Designing a helical minibinder against a bacterial monooxygenase family protein

The problem at this site is to grip a surface where a few nonpolar side chains lie among acidic and other polar ones, spread over helices and loops. A binder has to cover the greasy parts while replacing the hydrogen bonds that the polar parts make with water. The target is an antibiotic biosynthesis monooxygenase family protein from Pseudomonadota.

Target sequence: MIYEIAVLPVHKDKISEFRQAFGDVVPLLTRAGGYRGHVLAKGIETPEIFNLIVQWRSLDDHTPGFEASDDHARFMSGIQEYFSGEPTVYHLEGDNTGWRDYRRGKSGATVLRAHDGEGSANSNAGFL

The starting binder has 65 residues and contacts the target through two helices.

Starting sequence: MPEITPEERRRLHAEDQEEYRAAFRAYLRLRPELGEEAARELSFRGMRAVNRRMRRAARAVRRPR

Folding the sequences together gives this model.
Amino acid sequence: MIYEIAVLPVHKDKISEFRQAFGDVVPLLTRAGGYRGHVLAKGIETPEIFNLIVQWRSLDDHTPGFEASDDHARFMSGIQEYFSGEPTVYHLEGDNTGWRDYRRGKSGATVLRAHDGEGSANSNAGFL
Amino acid sequence: MPEITPEERRRLHAEDQEEYRAAFRAYLRLRPELGEEAARELSFRGMRAVNRRMRRAARAVRRPR
Repeated sequence: MIYEIAVLPVHKDKISEFRQAFGDVVPLLTRAGGYRGHVLAKGIETPEIFNLIVQWRSLDDHTPGFEASDDHARFMSGIQEYFSGEPTVYHLEGDNTGWRDYRRGKSGATVLRAHDGEGSANSNAGFL
Repeated sequence: MPEITPEERRRLHAEDQEEYRAAFRAYLRLRPELGEEAARELSFRGMRAVNRRMRRAARAVRRPR
């Protein structure tokens, strides 16, 4: 199972607008081939930094699959005005070794364990 | 496109991703001066070709035996 971690710096005075804009474009992400789920997580210690966590069937489904698509260009055009700096993107390969499946409201979403960039050779800015 | 090794595919992919990152940094620099739409259009003008190249390289990789 592949996890994309996208660290998104957002202007502090645009957080509400960013969340709304993300909601408007999220169908472009959720319809992507190999998409399995996502969480848009606002930082607690740093509330102007979001982590977009996406589960993909394979790395190729995210890059180049989604990243090089017209849908990705539209997705980015809807949210990138709110970024205060360059996003950082990296990928994790994960085993579900201790998490329960959260089925509240039948969402099917799985809680992801984030990995620091230290264990990844592929921290790539700018792509989501 | 001729077959390429996984190592060659990885290098080409990284180069294409870096081209996108450079375009994004240009967009961030131009946005205060030109506004969102103009900065986006100017900074990402060549990205359809980069995206096509990236997809082509992914299809051309030779699988290890």

All structures and binding effects described here are computed, and none is measured. Each step makes substitutions in the reference, the best design up to that point, and is judged against it.

Step 1. Y20K is predicted to be strongly harmful. In the starting design, Tyr20 on the binder's first helix lies against target Gly126 and Phe127, and with lysine there the complex has no reliable model. In this arrangement, a flexible, charged chain is probably a poor stand-in for the flat ring.

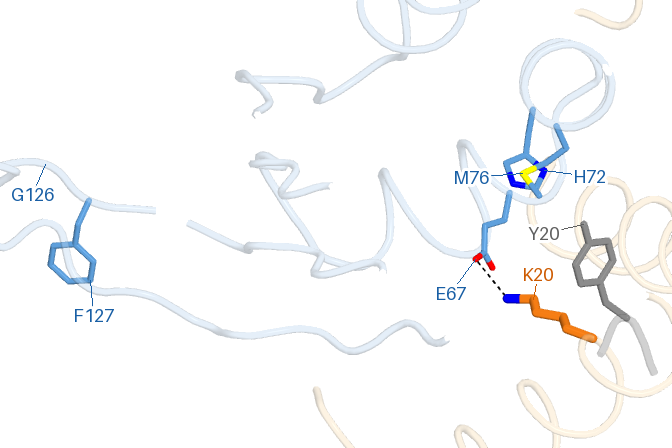
Y20K near target Glu67, Gly126 and Phe127, with the old side chain gray, the new one orange and target residues blue. Each close-up shows one of several predicted models, with close polar atoms joined by dashes; some don't hold up in repeat predictions, and the text doesn't count them.

Step 2. The pair F24Y/R31D is also predicted to do serious harm. Both sit on the first helix, where Phe24 nestles against target Met76, Gln80, Phe83 and Pro87, and Arg31 hydrogen bonds to the backbone of target Gln80, Glu81 and Phe83. Aspartate is short and cannot donate to backbone carbonyls as arginine can. No convincing complex forms, and this step cannot divide the blame.

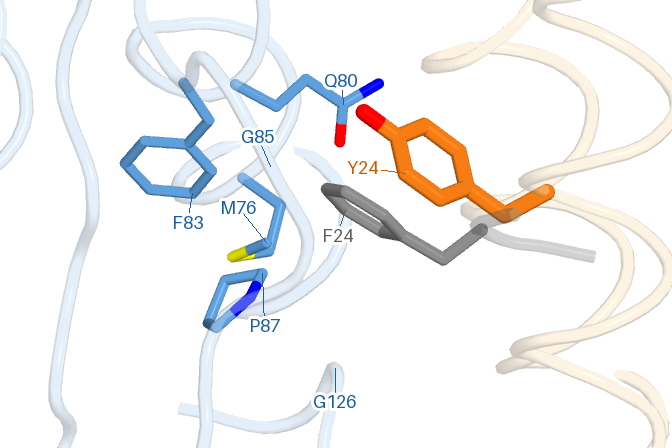
F24Y laid onto the earlier design's pose, near target Met76, Gln80, Phe83 and Pro87.

Step 3. With R25H, the predicted effect is very harmful, and the binder's placement becomes uncertain. Arg25, on the first helix, rests against target Glu86 and forms a salt bridge with it. Histidine is shorter and mostly neutral, so it likely lacks both the reach and the charge.

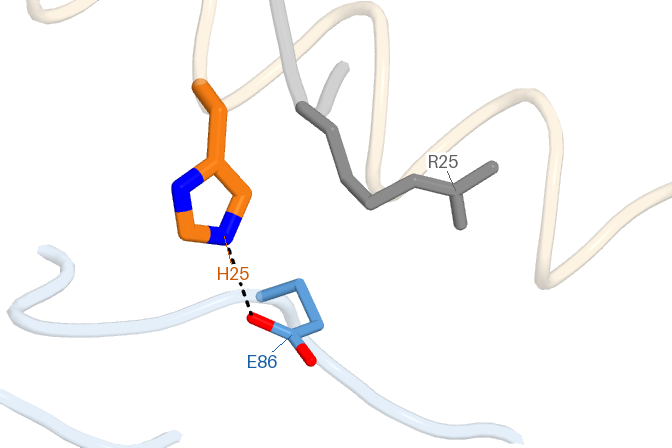
R25H beside target Glu86.

Step 4. F24Y alone is predicted to be severely harmful, again leaving no dependable pose. It adds only a hydroxyl, but the ring's surroundings on the target are largely nonpolar, and I would infer that the hydroxyl lacks either room or a partner. This substitution could account for step 2 by itself, so the cost of R31D remains unknown.

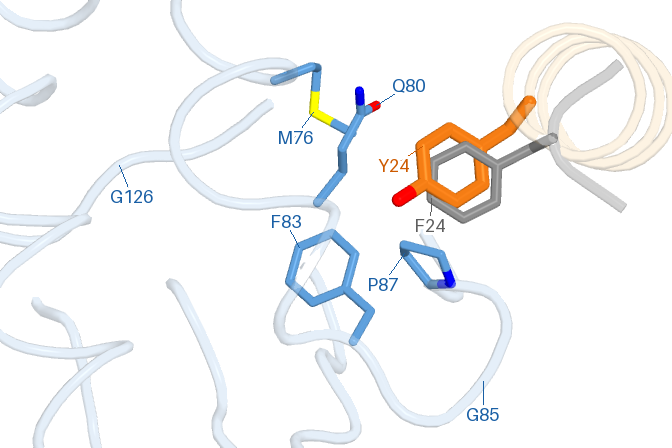
F24Y among target Met76, Gln80, Phe83 and Pro87.

Step 5. Y20I is predicted to be highly harmful. The isoleucine makes no lasting contact where tyrosine met target Gly126 and Phe127. On the binder's second helix, Met54 picks up target Ala68 while Ala58 lets go of target Pro64. Being hydrophobic is apparently not enough, perhaps because the short, branched chain cannot span the gap.

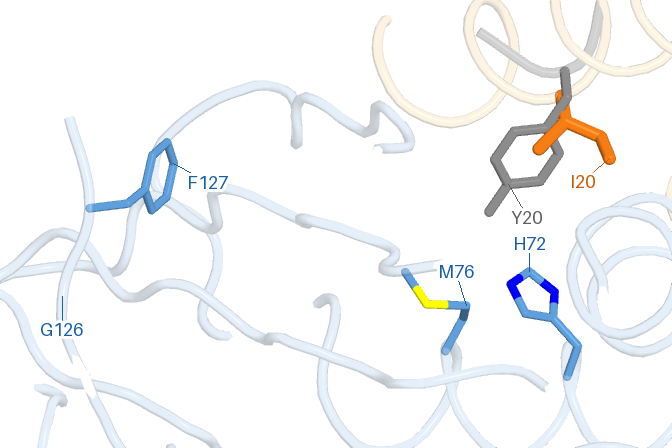
Y20I near target His72, Met76, Gly126 and Phe127.

Step 6. For E36V, the prediction is again strongly harmful. Valine at this second-helix position touches target Glu81 just as glutamate did, while binder Tyr27 loses its hydrogen bond to the backbone of target Gln80. Removing an acid from beside another acid would ordinarily help, and the contacts do not account well for so large a loss.

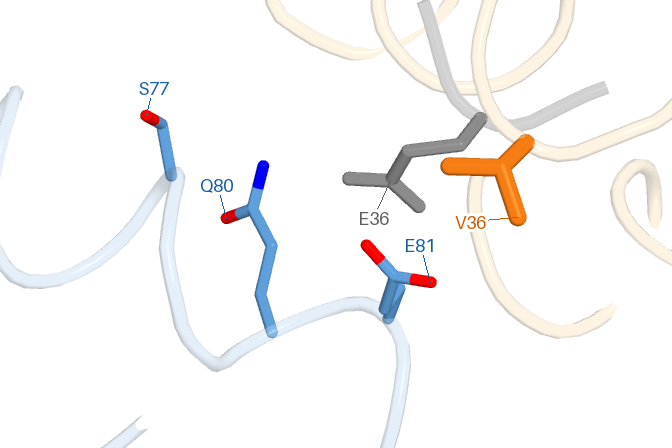
E36V near target Ser77, Gln80 and Glu81.

Step 7. M54Y/R55L is predicted to be very harmful. On the second helix, Met54 leans on target Pro64, and Arg55 touches target Ala68 and hydrogen bonds to its backbone. The variant cannot be placed with confidence. A leucine side chain cannot make that bond and tyrosine may be too bulky, but either could be responsible.

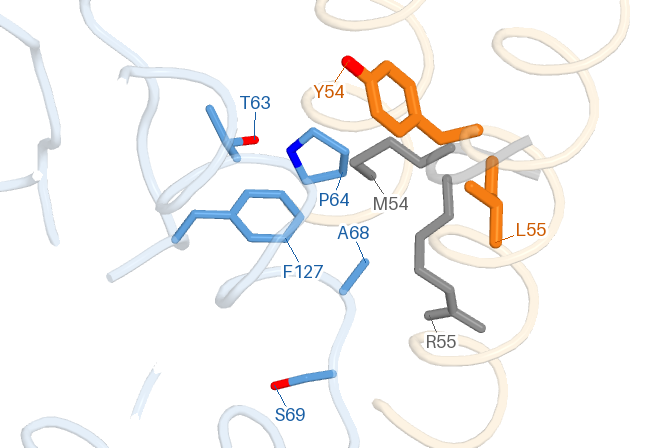
M54Y/R55L laid onto the earlier design's pose, near target Pro64, Ala68 and Ser69.

Step 8. Together, R21S/R55S are predicted to be severely harmful, and no reliable pose emerges. Binder Arg21, on the first helix, had contacted target Ala125, and Arg55 had held the backbone of target Ala68. Serines give up length and positive charge at both places, plausibly a costly trade against an acidic surface.

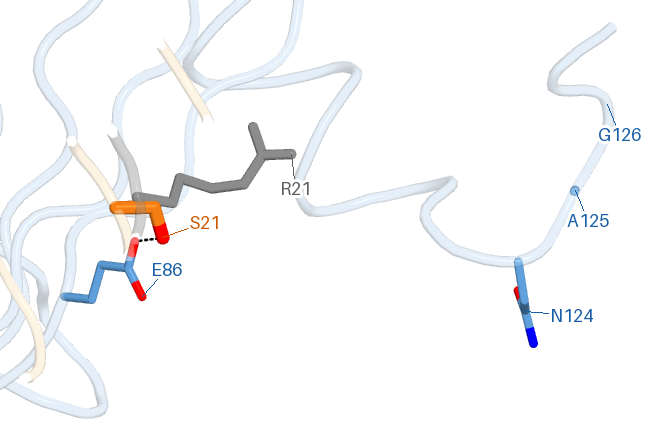
R21S near target Glu86, Asn124, Ala125 and Gly126.

Step 9. Y20A/N51H is likewise predicted to do great harm. Alanine removes the ring that met target Gly126 and Phe127, while histidine enlarges a second-helix residue that sat against target Ala68. The binder has no well-defined position. Steps 1 and 5 make the lost tyrosine a likely cause, although N51H may contribute.

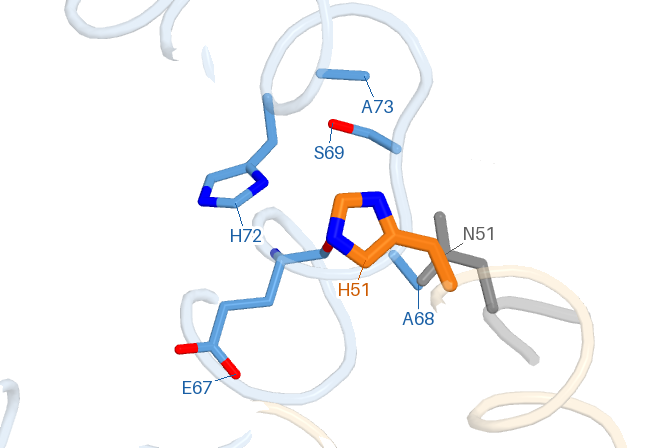
N51H near target Glu67, Ala68 and His72.

Step 10. A23V is predicted to be helpful and enters the reference. Neither alanine nor valine at this first-helix position keeps contact with the target, yet the pose moves. Binder Tyr20 now touches target Glu67 and hydrogen bonds to its backbone. Binder His13 leaves target Thr63 for the backbone of target Val89, and binder Arg9 loses its salt bridge to target Asp60. The benefit seems indirect, perhaps from altered packing within the binder.

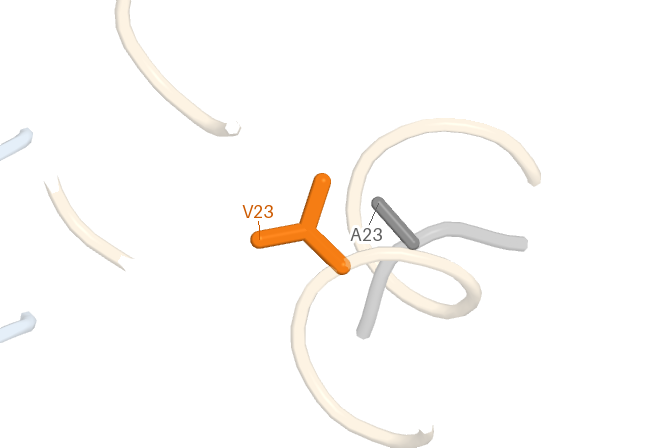
A23V, with no target residue close enough to be drawn.

Step 11. A14F, made on this new reference, is predicted to be strongly harmful. Ala14 on the first helix has no persistent target contact, and the phenylalanine variant yields no trustworthy complex. The ring might crowd its surroundings, but the contacts offer no explanation.

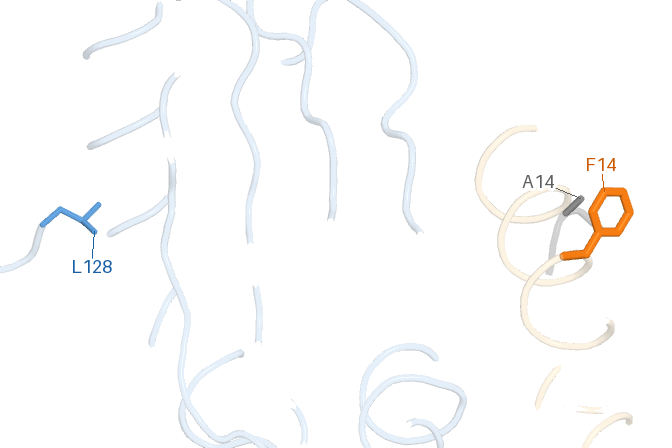
A14F near target Leu128.

Step 12. R9Y is predicted to be helpful and is carried forward with A23V. Arg9, early in the first helix, had been resting on target Leu59, whereas the tyrosine only grazes target Pro64. The pose shifts, and binder His13 leaves target Val89 to hydrogen bond with target Thr63 and lie against Thr63 and Pro64. Binder Arg21 gives up the salt bridge it had been making with target Glu86. The gain probably reflects this reseating more than any grip by the tyrosine.

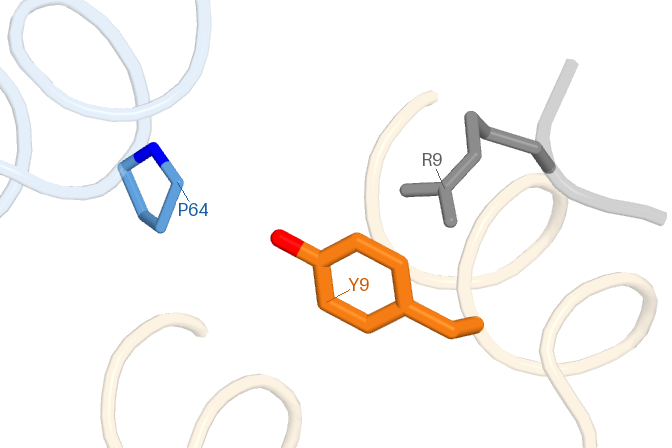
R9Y near target Pro64, with the old binder laid onto the new pose.

Step 13. R21E is predicted to be highly harmful. By now binder Arg21 only brushes target Glu86, Gly126 and Phe127, but glutamate puts a negative charge close to Glu86, and repulsion is the likely cost. Binder Gln17 also loses target Gly126. New packing and a hydrogen bond between binder Tyr20 and target His72 do not compensate.

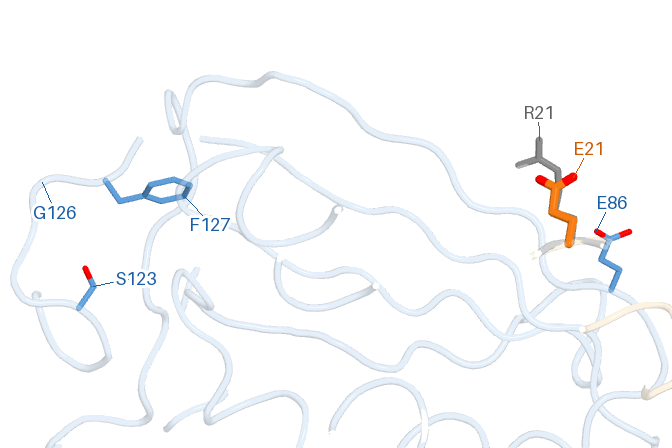
R21E near target Glu86, Gly126 and Phe127.

Step 14. The combination Y20K/R40I is predicted to be helpful, and both join the reference. Lys20 keeps the tyrosine's hydrogen bond to the backbone of target Glu67, though it loses the packing on target Glu67 and Phe127. On the second helix, Ile40 touches target Ser77 as arginine did and adds target Gln80. Binder Glu36 also no longer crowds the like charge of target Glu81. Y20K was harmful in step 1, but position 20 has since acquired a bond that lysine can supply. That new setting, R40I, or both may explain the difference, and neither substitution can take sole credit.

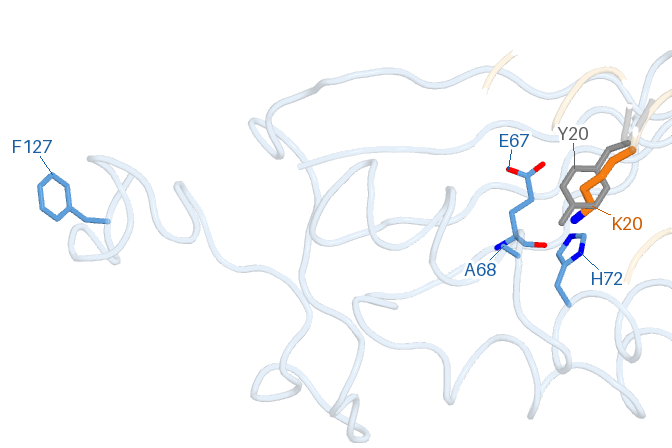
Y20K near target Glu67, Ala68, His72 and Phe127.

Step 15. Y9H is predicted to be very harmful, even though the histidine settles against target Leu59 and Thr63 where tyrosine made little contact. The pose shifts, taking binder His13 off target Thr63 and Pro64 and back to target Val89, and bringing binder Asp16 near the like charge of target Glu67. This largely reverses the His13 move of step 12, suggesting that position 9 matters through how it seats the helix.

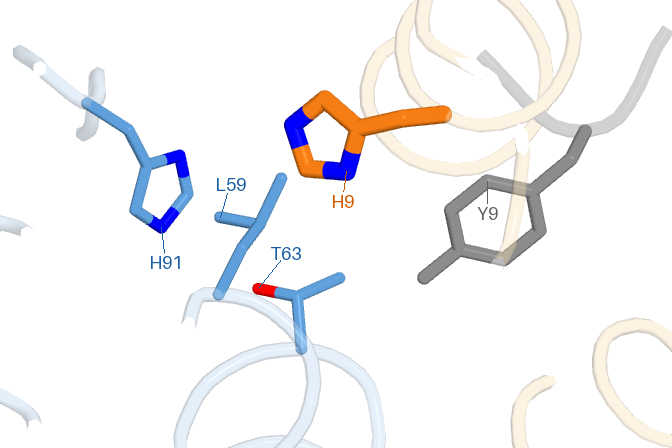
Y9H near target Leu59, Thr63 and His91, with the old binder laid onto the new pose.

Step 16. For E36A/R55A, severe harm is predicted, with no credible pose. The alanines remove the side chains that touched target Glu81 and bonded to the backbone of target Ala68. Every variant lacking binder Arg55 has fared badly, but each carried a second substitution, and changing binder Glu36 was costly alone in step 6.

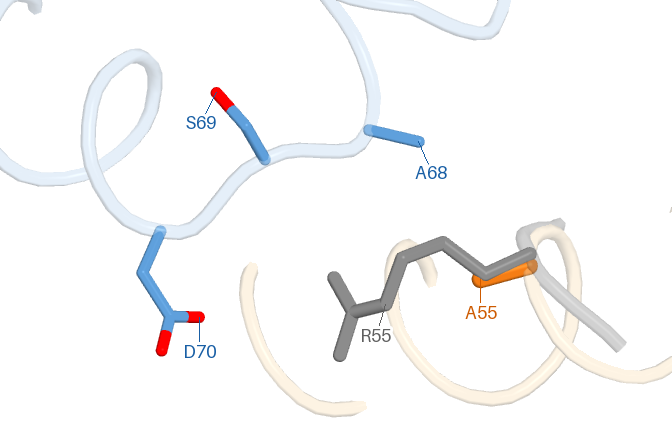
R55A laid onto the earlier design's pose, near target Ala68, Ser69 and Asp70.

Step 17. K20E/N51H is predicted to be harmful, though less so than the other losses. Binder Glu20 touches target Glu67 and Phe127, but it loses the backbone hydrogen bond and sets its charge beside that of Glu67. Binder His51 bonds to that backbone instead and lies against target Glu67 and Ala68. Elsewhere, binder Gln17 and Arg31 gain contacts, while His13, Phe24 and Ile40 lose packing on target Thr63, Met76 and Ser77, respectively. Repulsion is a plausible cause, but the two substitutions are not separated.

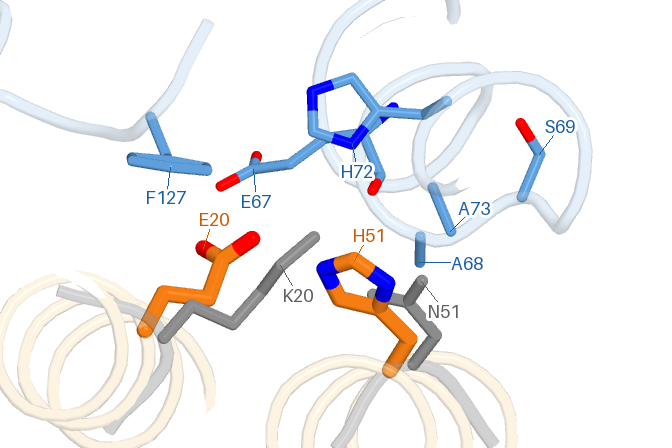
K20E/N51H near target Glu67, Ala68, His72 and Phe127.

The best design is the reference from step 14, carrying R9Y/Y20K/A23V/R40I. It has a confidently modelled interface and is predicted to bind far better than the start.

Final sequence: MPEITPEEYRRLHAEDQEEKRAVFRAYLRLRPELGEEAAIELSFRGMRAVNRRMRRAARAVRRPR

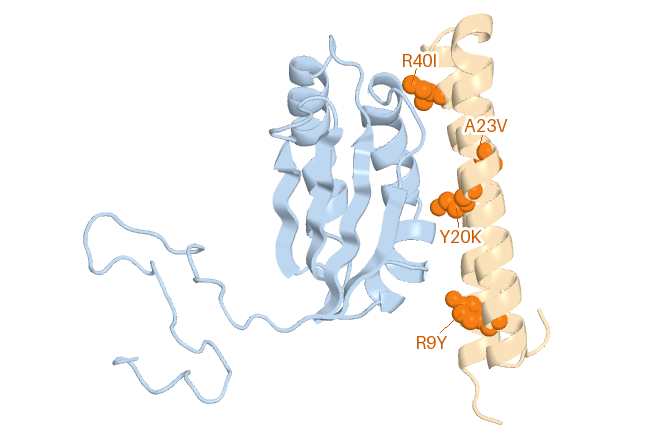
The whole final complex, with the target pale blue, the binder pale orange and side chains that differ from the start as orange spheres.

For this target, the predictions favor a nonpolar center surrounded by hydrogen bond donors and positive charges. The center is binder Phe24, against target Met76, Phe83 and Pro87. Around it, binder Arg25 pairs with target Glu86, Leu28 covers the same loop, and Tyr27 and Arg31 bond to the target backbone between Gln80 and Phe83. Earlier in the helix, binder His13 and Gln17 bond to target Thr63, and Gln17 and a long donor at position 20 engage target Glu67. Lysine serves there only in the later design, alongside Ile40. Val23 and Tyr9 appear to help by adjusting the pose.

On the binder's second helix, the favored design sets Ile40 against target Ser77 and Gln80, Phe44 against target Ala73 and Arg74, and Arg48 opposite target Asp70. It keeps Glu36 beside target Glu81 and Arg55 on the backbone of target Ala68. Several of these contacts were never tested singly.

The predictions argue against a hydroxyl on the ring at binder position 24, histidine at 9 or 25, a large ring at 14, short nonpolar side chains at 20 or 36, and new acids facing target Glu86 or, less certainly, Glu67.